# Ranking edits to a minibinder against a winged helix protein

The target is a winged helix DNA-binding domain-containing protein. Its binding site spans several helices, their neighboring loops and the C-terminal tail, and is met by two helices of a 77-residue minibinder.

Target sequence: MNDKNAEEDPSFLLGKINRVIHEPGRLMIMAHLAVLDRADFLFLKRQTGLTWGNLSAHISKLEAVGYLDVEKEFVDKKPHTTLHLTDKGRTAFQTYRQRMKHVFEDVVPE

Starting binder: SDAAAVLTIYKLSEKVAAVLRIYAKAKKLGKKGAKTAKKARKIIRKLKKMYREADKEYEKAAEEVKKEYRKDTGEDQ

Predicted structure:
């Protein structure tokens, strides 16, 4: 069958974008954690503008796929939640950014 | 802000995906699609320029995000 015809299809490259990261809320979360290394939940809520429930759901999804870790501790008997990217998450975000760059720069020459 | 920059990049990526589909269809039509393919390429060039500007803004915002985090966490700590 005809292998040579499909390999350079631009829609195939767009299909390789990481759909977990390619969502406005999760993209904002990943972008912040990539810069900060660690951030607390309340800071992310303020910076993303997400509701408490939406932010929590996005973090749970990112944790479930192994892209971030959630550390829950008590500071002066108050709950404190801190988030950071795993190695897998940092690599996935770097790959996402590289593929996004290729979509804009390499898919249609000139 | 860094959030605005990444959302711009997201929106630009959705637009370029749509225009690339138009470009791909136009290319399959050969000569019949040449005018549409040319128009799509022009739009893609504009989107590439906008992406480069947004990507630069994201990189510049990295230090702003760090400043905001220190300010938010360091005020009472």
């Amino acid at each position: 069958m005809n292998d040579k015809n499909a390999e350079e299809d631009p829609s195939f490259l767009l299909g390789k974008i990481n759909r977990v990261i390619h969502e406005p809320g999760r993209l904002m979360i990943m972008a912040h954690l990539a810069v900060l290394d660690r951030a607390d939940f309340l800071f992310l809520k303020r910076q993303t503008g997400l509701t408490w429930g939406n932010l929590s759901a996005h973090i749970s999804k990112l944790e479930a796929v192994g892209y971030l870790d959630v550390e829950k501790e008590f500071v002066d008997k108050k709950p404190h939640t801190t988030l950071h990217l795993t190695d897998k998450g940092r690599t996935a975000f770097q790959t996402y950014r590289q593929r996004m760059k290729h979509v804009f720069e390499d898919v249609v020459p000139e | 802000s860094d959030a605005a920059a990444v959302l711009t990049i997201y929106k630009l990526s959705e637009k370029v995906a749509a225009v690339l589909r138009i470009y791909a269809k136009a290319k399959k039509l050969g000569k019949k699609g040449a005018k549409t393919a040319k128009k799509a390429r022009k739009i893609i060039r504009k989107l590439k320029k906008m992406y480069r500007e947004a990507d630069k803004e994201y990189e510049k915002a990295a230090e702003e995000v760090k400043k905001e985090y220190r300010k938010d966490t360091g005020e009472d700590q």

All structures and binding effects described here are computed, not measured. Each candidate makes one edit to the incumbent, the best design so far.

## Candidate 1: L7K

Leu7, in the binder's first helix, rests against target Pro24 and Met28. Replacing it with lysine leaves predicted affinity about the same. Lys7 loses Pro24 but keeps Met28, perhaps because its hydrocarbon stem partly substitutes for leucine. The starting design remains the incumbent.

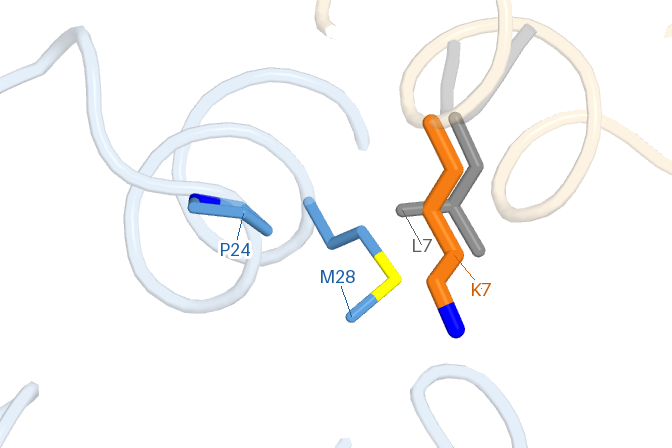
L7K beside target Pro24 and Met28, with the old side chain gray, the new one orange and target residues blue. Dashes in these pictures mark polar contacts in a single prediction; a bond that most other predictions lack is treated as absent in the text.

## Candidate 2: R41F

Arg41, in the binder's second helix, hydrogen-bonds to the backbone of target Glu110. Phenylalanine here ranks level with the incumbent and is not kept. Its ring lies against target Pro109 and Glu110, suggesting an even trade of a hydrogen bond for packing.

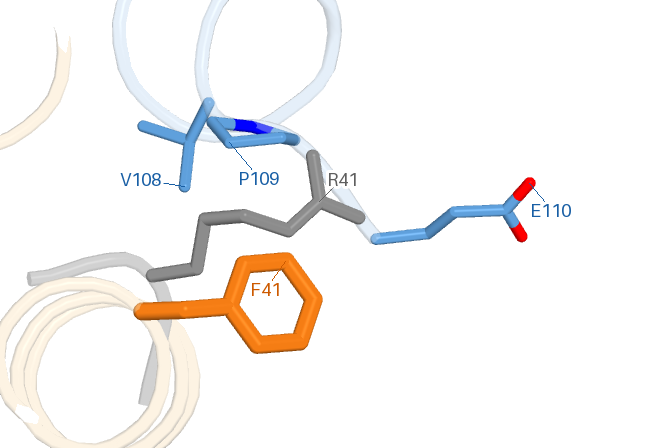
R41F with target Val108, Pro109 and Glu110.

## Candidate 3: D72F

Late in the second helix, binder Asp72 touches target Phe43 and forms a salt bridge with Arg46, but sits near the target's similarly charged Asp40. The phenylalanine variant outperforms the incumbent in silico.

Phe72 contacts target Asp40, Leu42 and Phe43, while binder Tyr69 gains a hydrogen bond to that aspartate. Relieving repulsion and covering nonpolar surface probably outweigh the lost salt bridge. D72F is carried forward.

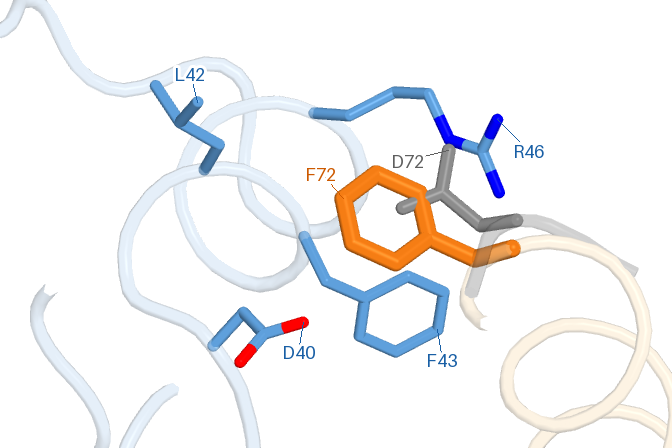
D72F with target Asp40, Leu42, Phe43 and Arg46.

## Candidate 4: R52K

In the incumbent's second helix, Arg52 pairs with target Glu105. Lysine is predicted to be tolerated, without benefit. It makes no lasting target contact, so the salt bridge seems to contribute little. Arginine stays.

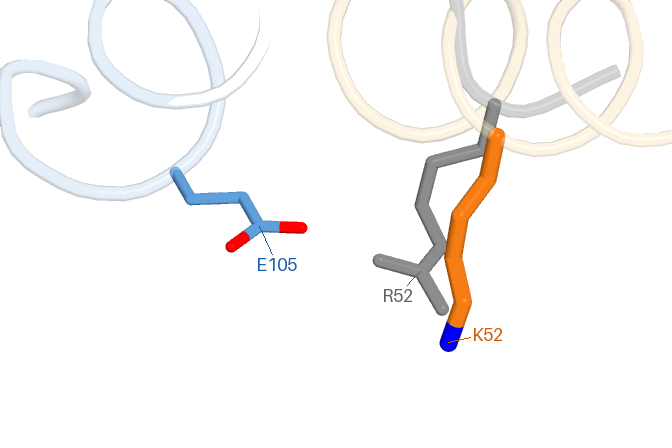
R52K with target Glu105.

## Candidate 5: F72Y

This edit adds a hydroxyl to binder Phe72, the ring against target Asp40, Leu42 and Phe43. The ranking hardly moves. Tyr72 hydrogen-bonds to target Asp40 and loses Leu42, while binder Tyr69 gives up its own bond to the aspartate. These changes may cancel, and phenylalanine is retained.

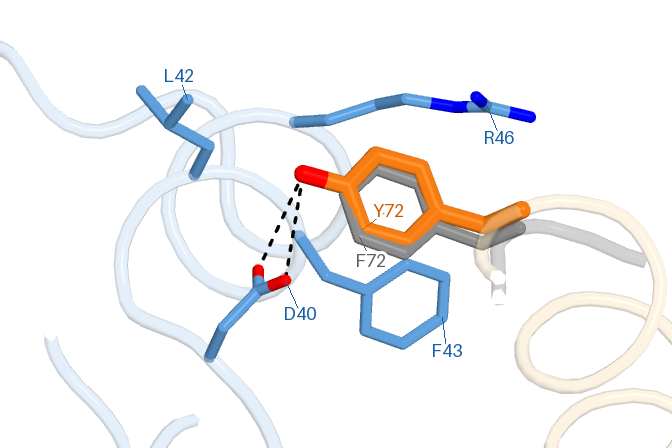
F72Y with target Asp40, Leu42, Phe43 and Arg46.

## Candidate 6: R21Q

Binder Arg21, in the first helix, touches target Pro10. With glutamine, predicted affinity is essentially unchanged. The proline contact persists, which suggests it needs no positive charge. The incumbent stands.

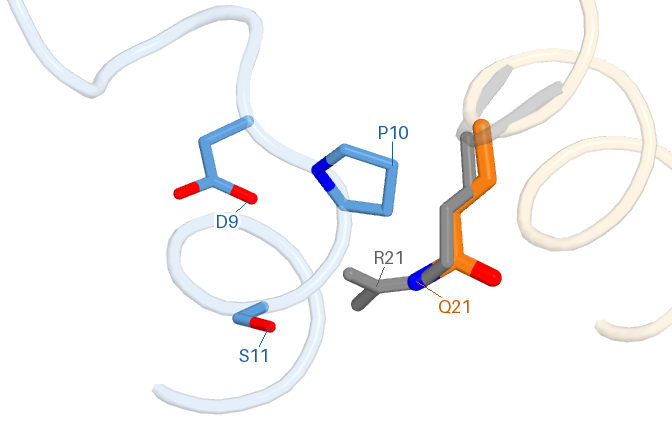
R21Q with target Asp9, Pro10 and Ser11.

## Candidate 7: V65M

Val65, in the binder's second helix, sits against target His32, Val35 and Leu36. Methionine ranks about equally and is set aside. It keeps His32 and Val35 but loses Leu36, so a longer, more flexible chain apparently offers no better fit.

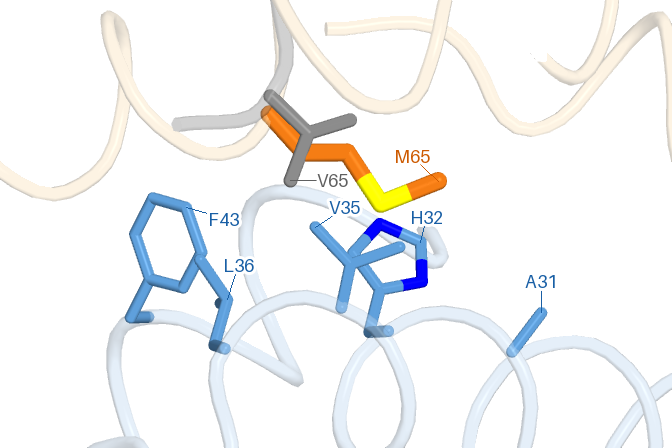
V65M with target Ala31, His32, Val35, Leu36 and Phe43.

## Candidate 8: K66Y

Next door, binder Lys66 leans on target Val35. Changing it to tyrosine is predicted to be neutral. Tyr66 adds contact with target Leu36 and a hydrogen bond to the Val35 backbone, and the contacts do not explain why these bring no gain. Lysine stays.

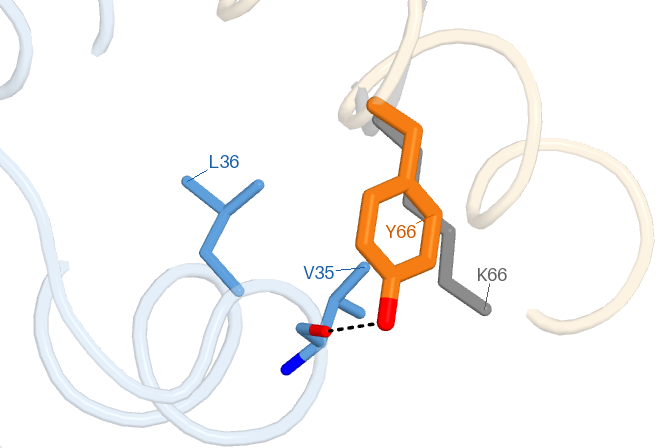
K66Y with target Val35 and Leu36.

## Candidate 9: Y23F

Tyr23, in the binder's first helix, meets Pro109 in the target's tail. Removing its hydroxyl makes little difference in silico. Phe23 holds the same contact, implying that the ring is sufficient for it. The edit is not adopted.

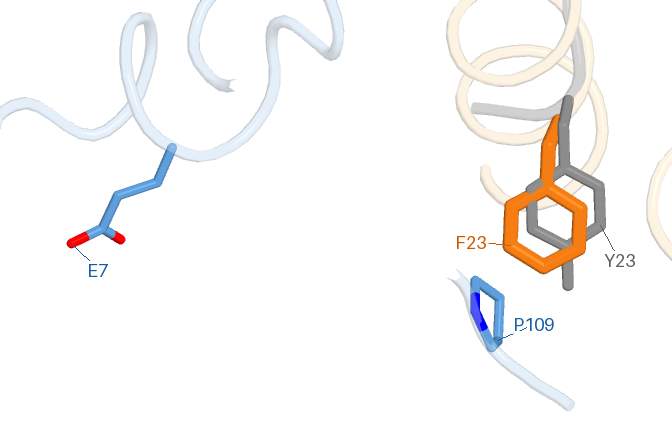
Y23F with target Glu7 and Pro109.

## Candidate 10: S13V

Midway along the first helix, binder Ser13 touches target Met100 and Phe104. The valine variant ranks alongside the incumbent and does not replace it. Val13 also reaches target His22, but may bury too little extra surface to matter.

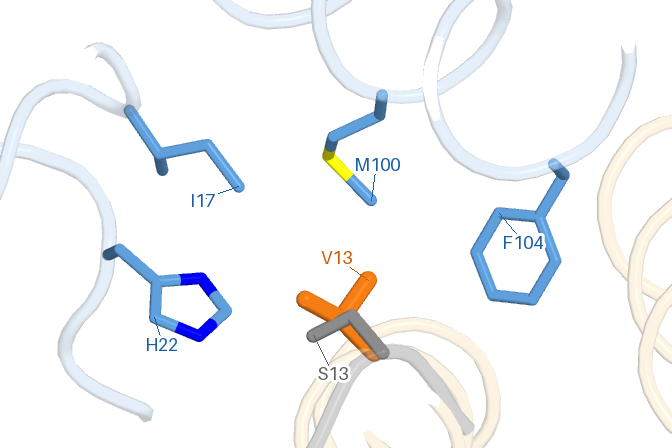
S13V with target Ile17, His22, Met100 and Phe104.

## Candidate 11: F72L

Leucine replaces binder Phe72, which covers target Asp40, Leu42 and Phe43. Predicted affinity is lower, so phenylalanine remains.

Leu72 retains only Phe43. Binder Tyr69 also loses its hold on target Asp40, and binder Glu68 leaves target Phe43. Since tyrosine is tolerated here, the patch appears to favor a broad aromatic ring over hydrophobicity alone.

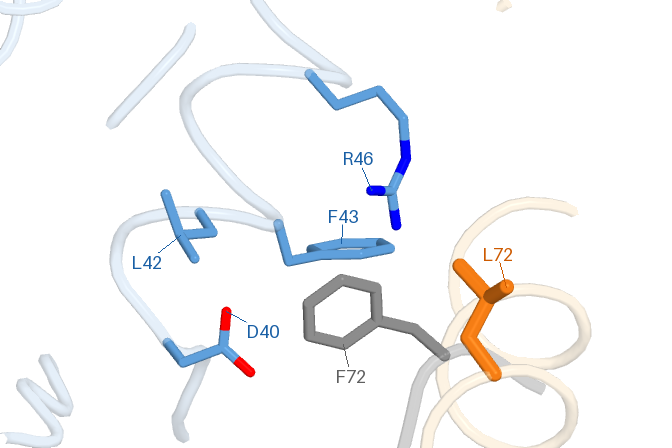
F72L with target Asp40, Leu42, Phe43 and Arg46.

## Candidate 12: S13F

Binder Ser13, beside target Met100 and Phe104, now becomes phenylalanine. This edit is predicted to strengthen binding.

The ring keeps those partners and extends to target Leu14, Ile17, His22 and Val103, bridging residues from both ends of the target's sequence. It likely fills a mostly nonpolar pocket that serine and valine are too small to occupy. S13F joins D72F in the incumbent.

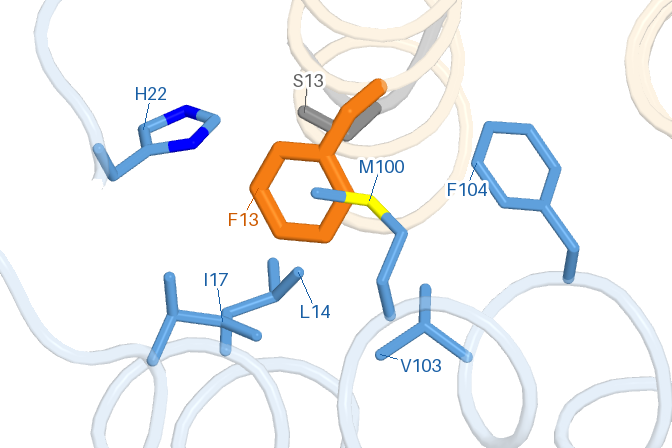
S13F with target Leu14, Ile17, His22, Met100, Val103 and Phe104.

## Candidate 13: A3S

Near the binder's N-terminus, Ala3 contacts target Met28. Serine leaves the computed ranking much as it was. It keeps that contact and hydrogen-bonds to the backbone of target Gln47, which may only repay the cost of taking the hydroxyl out of water. Alanine is kept.

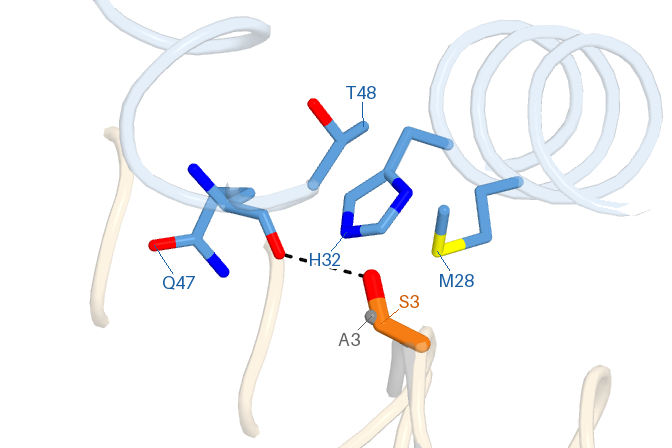
A3S with target Met28, His32, Gln47 and Thr48.

## Candidate 14: F13R

Arginine takes the place of binder Phe13 among target Leu14, Ile17, His22, Met100, Val103 and Phe104. The candidate underperforms in silico by a wide margin.

Arg13 loses Ile17 and Val103 and brings its positive charge near target Arg19. Poorer packing, repulsion and a charge in nonpolar surroundings probably all contribute, so size alone seems insufficient. Phe13 stays.

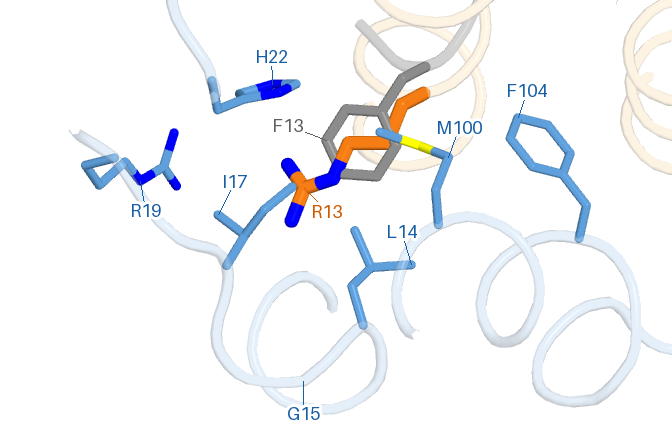
F13R with target Leu14, Ile17, Arg19, His22, Met100 and Phe104.

## Candidate 15: D2F

At the start of the first helix, binder Asp2 touches target His32. With phenylalanine there, the design ranks higher.

Phe2 spreads across target Ala31, His32 and Val35, a largely nonpolar helix face that plausibly suits a ring better than a carboxylate. Contacts also shift elsewhere: binder Tyr58 leaves target Ala31, and binder Val65 gains target Phe43. D2F is carried forward.

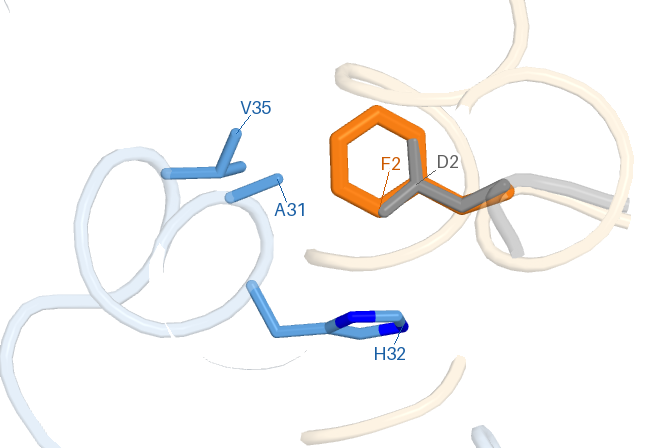
D2F with target Ala31, His32 and Val35.

## Candidate 16: R52H

In this incumbent, binder Arg52 has no persistent partner on the target. Histidine is predicted to neither strengthen nor weaken binding appreciably. It only grazes target Glu105, consistent with a peripheral position, and is not kept.

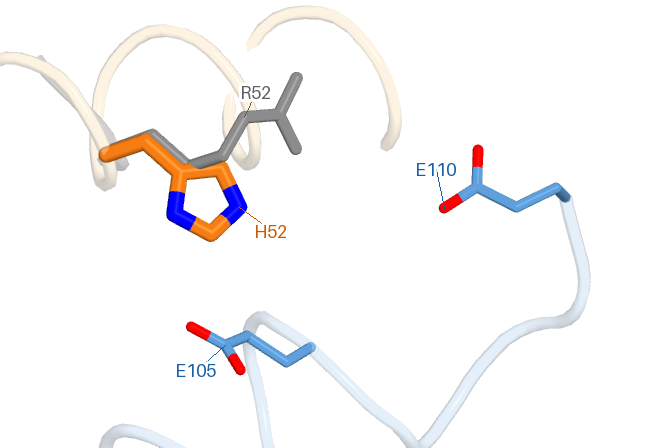
R52H with target Glu105 and Glu110.

## The resulting design: D2F/S13F/D72F

The best design overall carries D2F/S13F/D72F. Its predicted affinity is far higher than the starting binder's, and its interface is modelled with confidence.

Final binder: SFAAAVLTIYKLFEKVAAVLRIYAKAKKLGKKGAKTAKKARKIIRKLKKMYREADKEYEKAAEEVKKEYRKFTGEDQ

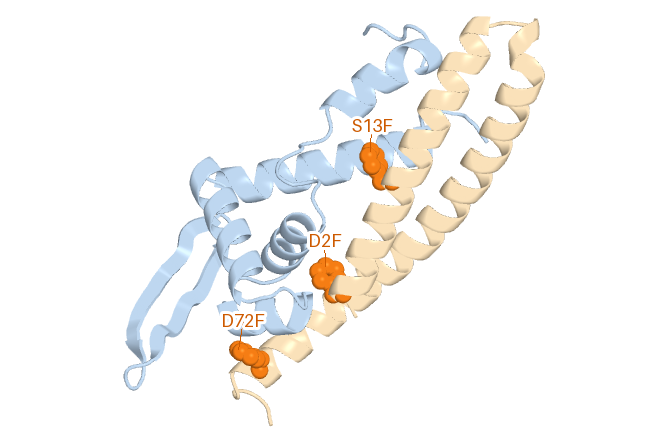
The final complex, with the target pale blue, the binder pale orange and the D2F/S13F/D72F side chains as orange spheres.

## What this target wants from a binder

The predictions favor aromatic rings at three binder positions. Position 13 suits phenylalanine, in the pocket around target Leu14, Ile17, Met100 and Phe104. Position 72 takes phenylalanine or tyrosine against target Asp40 and Phe43. At position 2, phenylalanine, the only replacement tried, covers target Ala31, His32 and Val35.

Around these, the model retains nonpolar packing from binder Val6, Tyr10, Leu12, Val16 and Leu20. It also pairs binder Glu14 with target His22, binder Asp55 with target Arg97, and binder Tyr69 with target Asp40, although no edit tests these positions directly.

The predictions argue against arginine at binder position 13 most strongly, and also disfavor small residues there, leucine or aspartate at 72, and aspartate at 2. The edits tried at binder positions 3, 7, 21, 23, 41, 52, 65 and 66 change little, even when they add a hydrogen bond. Nor does a new ring help everywhere: the computed gains come where one replaces a small polar side chain and covers more of a nonpolar patch.